Student: The target is a Roadblock/LAMTOR2 domain-containing protein, with this sequence: MNLKSTPKIYNYLDGNGNKYIISNELIEYIPVKPSFSSSGVYNGGDYIKKEISEIQYNKLATSLNIAIKNKKCHIKNRVKMSGLIVIQEENKEKAYILSPGSEEISKIENLLKNMISN

The starting minibinder has this sequence: NELSSIEFSDEELEAIAKFVPGEELSPEERRIIRGILRSPRLRRELRIVLRDAGYEEFFERALRRQ

Co-folded model of the target and the binder:
């Protein structure tokens, strides 16, 4: 009998509030809704949904898990330019907030951008 | 680009994820890391995994400490 644990689903929110949802088969990018004002708006771009390979998933999961395990980059509260990782594991959700300026944020976001841009 | 078809198990990936930032490893996790670093093939796979995740510099330092 060959049982494998269910792959984890990761959500990553960047400092602007754009969301990435990462499963073993799929990456989904959900930009923040543009706010309207007379002077302009922040626009995170378009919604994107792409298939990803097991290799791509493992790259993302590795980078995310290193950041999850590195207690030194965690902070207690969301602040400007922080990163947020939410992981769904065994019917539980756990959240990890990454300090602004952490190299872990840059590594994660570079991988995510590369995956959604092809 | 190197392609990796070899996957570490979930337990091995957990140990790797703690090893990189220097978090304390359990005895089993230490055995896992030691086994990987002793095997030339598994070391190559670990290097690929860490490079792809943006952590190749860590791997090079860890290897020199062997």
């Amino acid at each position: 009998m060959n049982l494998k644990s269910t792959p984890k689903i990761y959500n990553y929110l960047d400092g602007n509030g754009n969301k990435y949802i990462i499963s073993n088969e799929l990456i989904e990018y959900i930009p923040v809704k543009p706010s309207f004002s007379s002077s302009g708006v922040y626009n995170g771009g378009d919604y994107i949904k792409k298939e990803i390979s097991e290799i791509q998933y493992n790259k993302l999961a590795t980078s995310l898990n290193i950041a999850i395990k590195n207690k030194k980059c965690h902070i207690k509260n969301r602040v400007k330019m922080s990163g947020l990782i939410v992981i769904q594991e065994e019917n539980k959700e756990k959240a990890y907030i990454l300090s602004p300026g952490s190299e872990e944020i840059s590594k994660i976001e570079n991988l995510l951008k590369n995956m959604i841009s092809n | 680009n190197e392609l990796s078809s070899i996957e570490f198990s979930d337990e091995e990936l957990e140990a790797i994820a703690k090893f990189v930032p220097g978090e304390e490893l359990s005895p089993e996790e230490r055995r896992i890391i030691r086994g990987i670093l002793r095997s030339p093939r598994l070391r190559r796979e670990l290097r690929i995994v860490l490079r792809d995740a943006g952590y190749e510099e860590f791997f090079e330092r860890a290897l020199r400490r062997q």

Tutor: Every structure and every effect on binding here is computed rather than measured, and rests on how a structure prediction model rates the interface.

Student: What happens in the first trial, with E7A/P21I/A53L in the binder?

Tutor: Predicted binding is far stronger, and this variant becomes the current lead. A7 rests against target E54, where the glutamate had no lasting contact and may have been repelled. I21 keeps proline's contacts with target K69 and N70 and adds I66, while L53 reaches beyond target T62 and S63 to K59 and L111. The pose also shifts, and no single substitution can take the credit.

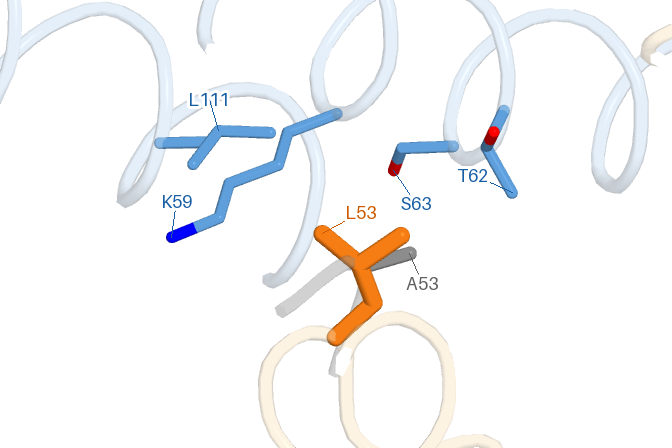
A53L beside target K59, T62, S63 and L111, with the old side chain gray, the new one orange and target residues blue. The close-ups each come from a single predicted structure, whose polar contacts are dashed; the text counts only contacts that most of the models share.

Student: What about L50S/L53D?

Tutor: It is predicted to bind far worse, with no reliable placement on the target. In the current lead, L50 grazes target T62 and I66, and L53 lies against a patch that includes target L111. Making both polar probably removes useful nonpolar surface and puts a charge where it is costly to bury.

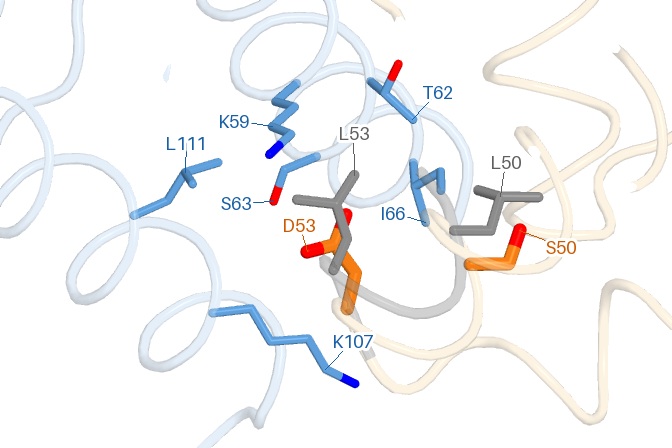
L50S/L53D laid onto the earlier pose, near target K59, T62, S63, I66, K107 and L111.

Student: How does D10Y fare?

Tutor: It is far inferior by the score. Binder D10 hydrogen-bonds to target Y57 and the backbone of target K8, whereas the tyrosine only leans on K8. The salt bridge from binder E14 to target K8 also disappears. A short carboxylate seems to suit these hydrogen-bond donors better than a bulky ring does.

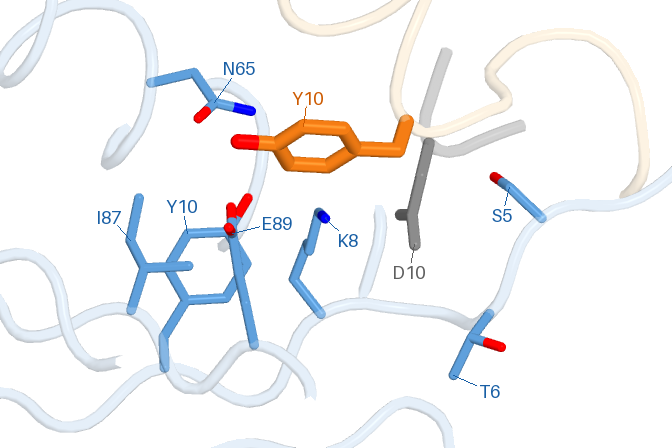
D10Y among target S5, T6, K8, Y10, N65, I87 and E89.

Student: And A7L/E23Y?

Tutor: The pair greatly underperforms in silico. L7 extends from target E54 to I55 and N58. Y23 lies against target K71 and hydrogen-bonds to its backbone, where the glutamate only brushed the surface. Binder L13 loses target N58, but the contacts mostly grow, so they do not explain the drop.

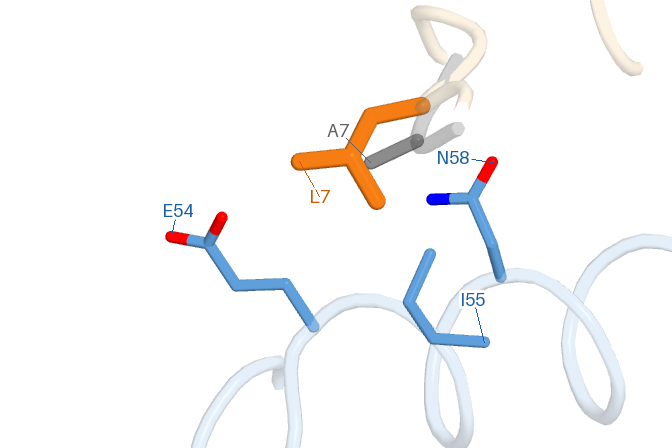
A7L beside target E54, I55 and N58.

Student: What does I21L do on its own?

Tutor: Predicted binding is weaker. Leucine meets the same target residues as isoleucine, I66, K69 and N70, while contacts elsewhere rearrange, with binder L13 moving from target N58 to T62. The different branching may alter how the helix sits, though the contacts offer no clear cause.

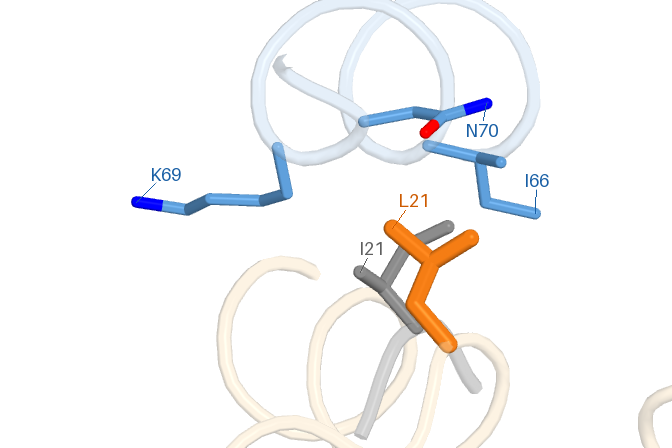
I21L against target I66, K69 and N70.

Student: What comes of F8Y/A17L/D52L?

Tutor: It is predicted to be strongly deleterious, and the binder's position becomes uncertain. In the current lead, F8 makes a backbone hydrogen bond with target N58, A17 sits against target N65 and I66, and D52 forms a salt bridge with target K59. Leucine cannot keep that bridge and may be too large at binder position 17, but the effects cannot be separated.

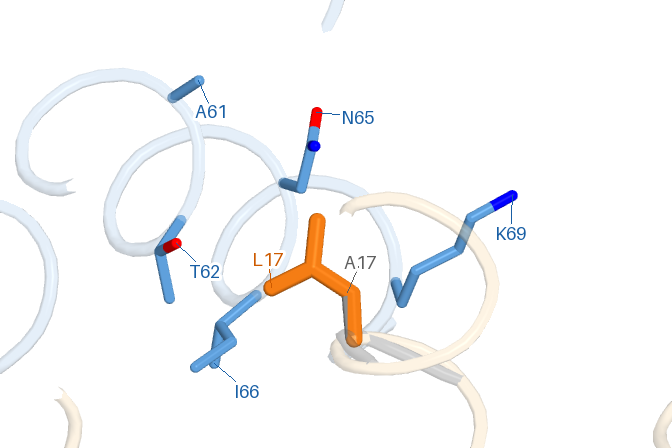
A17L laid onto the earlier pose, with target A61, T62, N65, I66 and K69.

Student: How about K18Y/I21N/Y55I?

Tutor: Predicted binding is much weaker, and no dependable pose emerges. All the replaced side chains were in contact: K18 with target K69, I21 with target I66, K69 and N70, and Y55 with target I66 and K107. A polar asparagine and the loss of an aromatic ring plausibly leave the nonpolar I66 poorly covered.

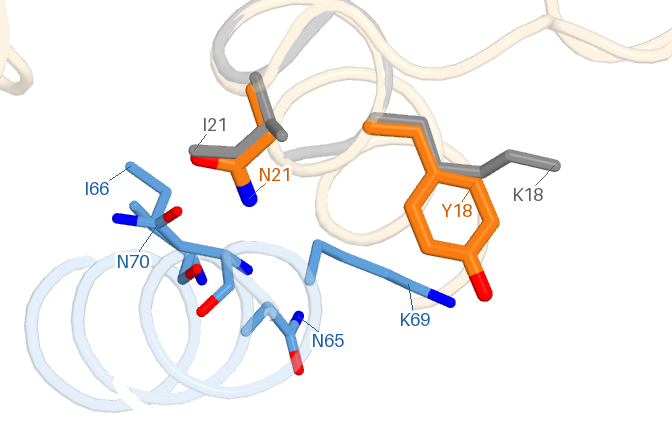
K18Y/I21N laid onto the earlier pose, by target N65, I66, K69 and N70.

Student: What is the result of A7G?

Tutor: This variant is predicted to bind far worse. Alanine's packing against target E54 gives way to a backbone hydrogen bond. Elsewhere, binder D10 loses its bond to target Y57, and binder I21 leaves target I66. Glycine removes the methyl group and probably loosens the loop, which the new bond apparently cannot offset.

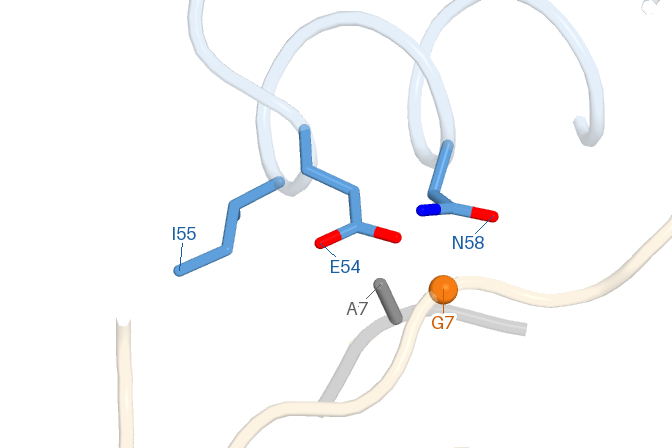
A7G near target E54, I55 and N58.

Student: And the trial with L3E/E23Q?

Tutor: By the score it is far inferior. L3 had no persistent contact, and E23 only skimmed target K69 and K71. The binder now adopts a different pose, with E3 just reaching target K72 and Q23 just reaching target I55. Moving a negative charge might favor another orientation, but such faint contacts do not establish why.

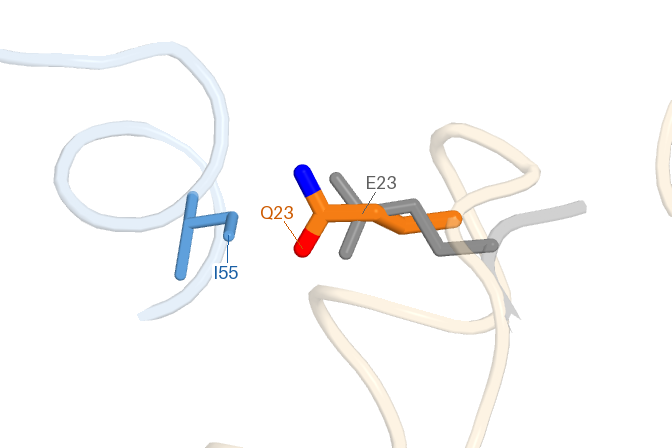
E23Q near target I55, with the old binder laid onto the new pose.

Student: What does A7S give?

Tutor: It underperforms the current lead in silico. Serine rests on target E54 just as alanine does, and nothing else changes, so the contacts leave the result unexplained. One possibility is that the hydroxyl gives up some water without finding a hydrogen-bond partner.

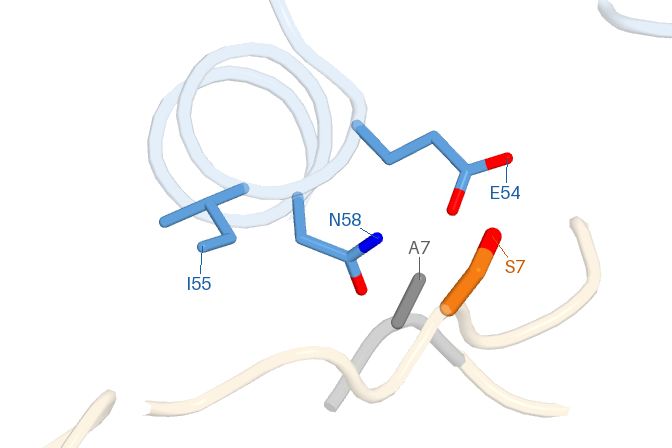
A7S alongside target E54, I55 and N58.

Student: How does A7K/D10M/V49E compare?

Tutor: Predicted binding is far weaker. K7 gains a salt bridge with target E54, and E49 meets target K59 and hydrogen-bonds to T62, which valine hardly reached. M10 spreads over target S5, P7, K8 and Y57, but lacks aspartate's hydrogen bonds. Their loss may outweigh the gains, consistent with D10Y, although this trial does not isolate it.

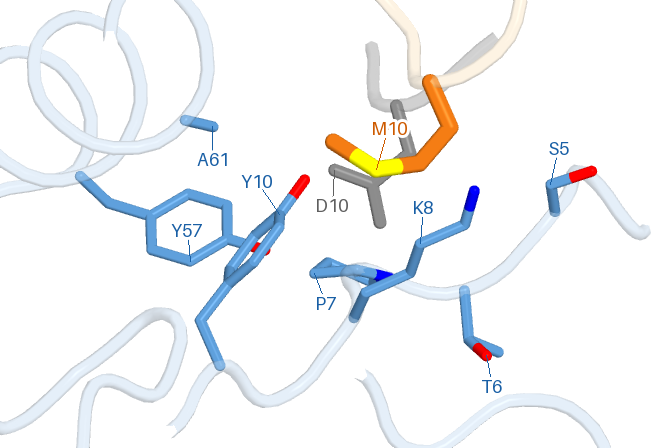
D10M among target S5, T6, P7, K8, Y10, Y57 and A61.

Student: What about D10A/L53G/Y55F?

Tutor: The combination is predicted to be highly deleterious, leaving no trustworthy pose. Alanine cannot make D10's hydrogen bonds to target K8 and Y57. Glycine removes the side chain facing target T62 and S63 and may destabilize the binder's third helix. Phenylalanine drops the hydroxyl from the ring beside target I66 and K107. Any of these could contribute.

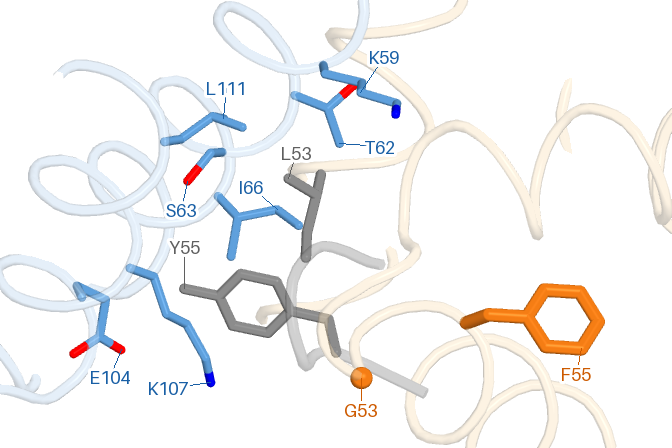
L53G/Y55F laid onto the earlier pose, with target K59, T62, S63, I66, E104, K107 and L111.

Student: What happens with L53A alone?

Tutor: It outperforms in silico and becomes the current lead. Alanine, the starting residue here, only brushes target K59, S63, K107 and L111, where leucine made fuller contact. Meanwhile binder F8 settles against target N58, and binder V49 against N58 and K59, although binder I21 loses target I66. The smaller side chain may let its neighbors sit closer. This suggests that the first trial's gain came from E7A, P21I or both.

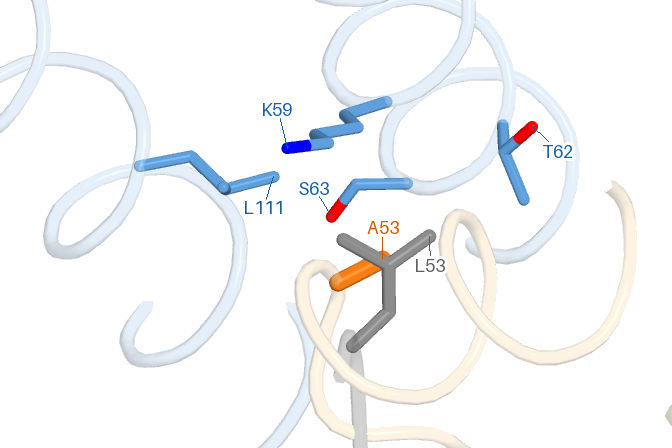
L53A facing target K59, T62, S63 and L111.

Student: And D10H/A17E/F58W?

Tutor: It is predicted to bind much worse and cannot be placed with confidence. Histidine replaces the aspartate bonded to target Y57, glutamate puts a charge where A17 meets target N65 and I66, and tryptophan enlarges a residue that scarcely reached target K107. Crowding at binder position 17 would fit the A17L trial too, but neither isolates it.

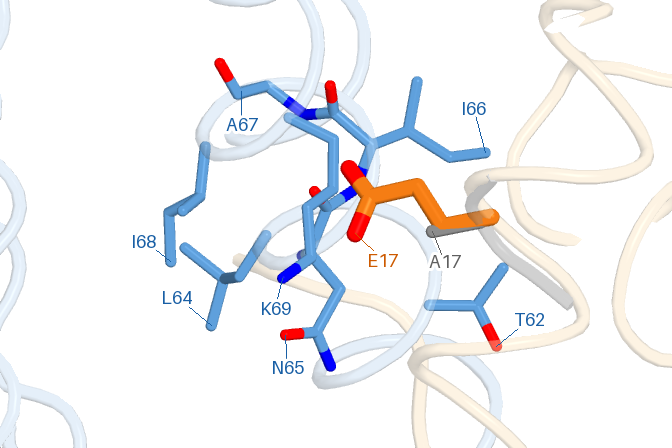
A17E laid onto the earlier pose, near target T62 and L64 through K69.

Student: What is the effect of I21L/V49A?

Tutor: It is predicted to be about neutral, so the current lead stays. L21 adds target I66 to K69 and N70, while A49 keeps target N58 and K59 but gives up I55 and T62. Binder I6 gains backbone hydrogen bonds with target E54 and N58. Since I21L alone was unfavorable earlier, either V49A compensates or having alanine at binder position 53 changes its effect.

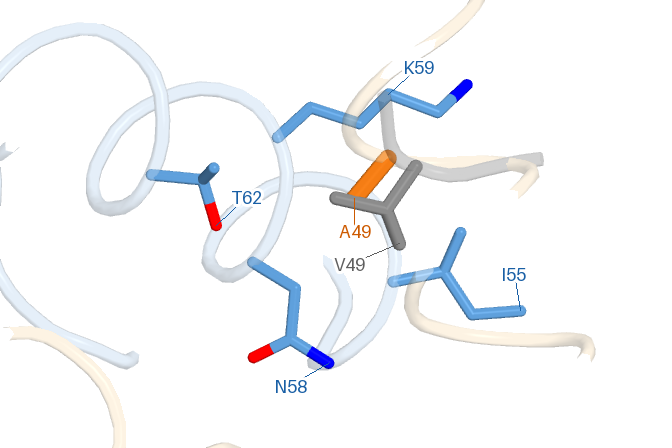
V49A beside target I55, N58, K59 and T62.

Student: How does L13F/E45V do?

Tutor: Predicted binding is stronger, and both substitutions enter the current lead. L13 touched only target N58, whereas F13 spreads across Y57, N58, A61 and N65. V45 lightly meets target I55 and N58, where glutamate had no stable contact. Binder I6 gains backbone hydrogen bonds with target E54 and N58, while binder D10 loses its bond to target Y57. The broad ring covering the target helix is a plausible cause, but V45 may contribute.

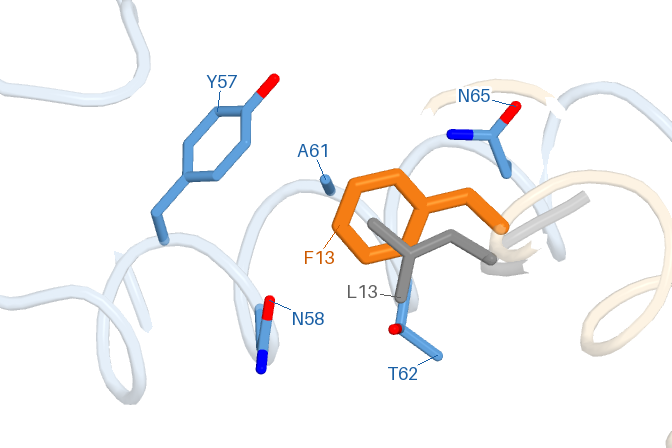
L13F against target Y57, N58, A61, T62 and N65.

Student: Which design is best overall?

Tutor: That last one, which is predicted to bind far better than the start and has a confidently modelled interface. It carries E7A/L13F/P21I/E45V, and its sequence is: NELSSIAFSDEEFEAIAKFVIGEELSPEERRIIRGILRSPRLRRVLRIVLRDAGYEEFFERALRRQ

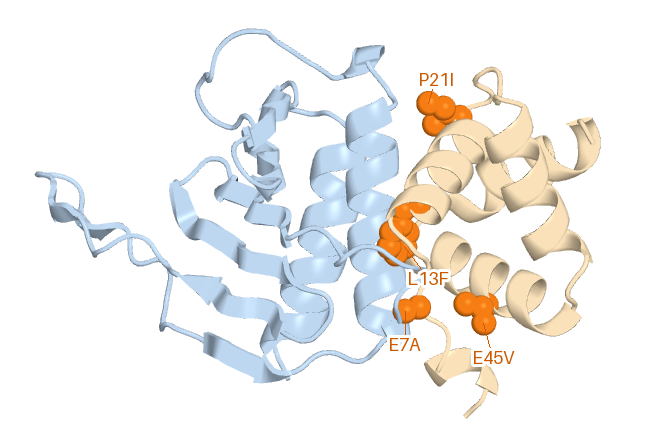
The whole final complex, with the target pale blue, the binder pale orange and side chains that differ from the start as orange spheres.

Student: So what does this target want from a binder?

Tutor: The predictions favor close, largely nonpolar packing along the target helix from E54 to K69. On the binder, that means alanine at 7, an aromatic ring at 13, a small residue at 17 and a branched hydrophobic one at 21. Binder V20 and Y55 cover target I66, binder V49 lies over target N58, K59 and T62, and alanine is preferred to leucine at binder position 53.

Polar contacts surround this core. Binder D10 bonds to the backbone of target K8, binder E14 and D52 pair with target K69 and K59 respectively, and binder I6, F8 and G54 add backbone hydrogen bonds.

Single substitutions in the binder argue against glycine or serine at 7 and tyrosine at 10. The preferences at 13 and 17 are less certain because they come from combined substitutions, as does the case against polar residues at 21, 50 and 53. Overall, the predictions favor keeping the short aspartate at 10 and matching each side chain to the space available, rather than adding bulk just to make more contacts.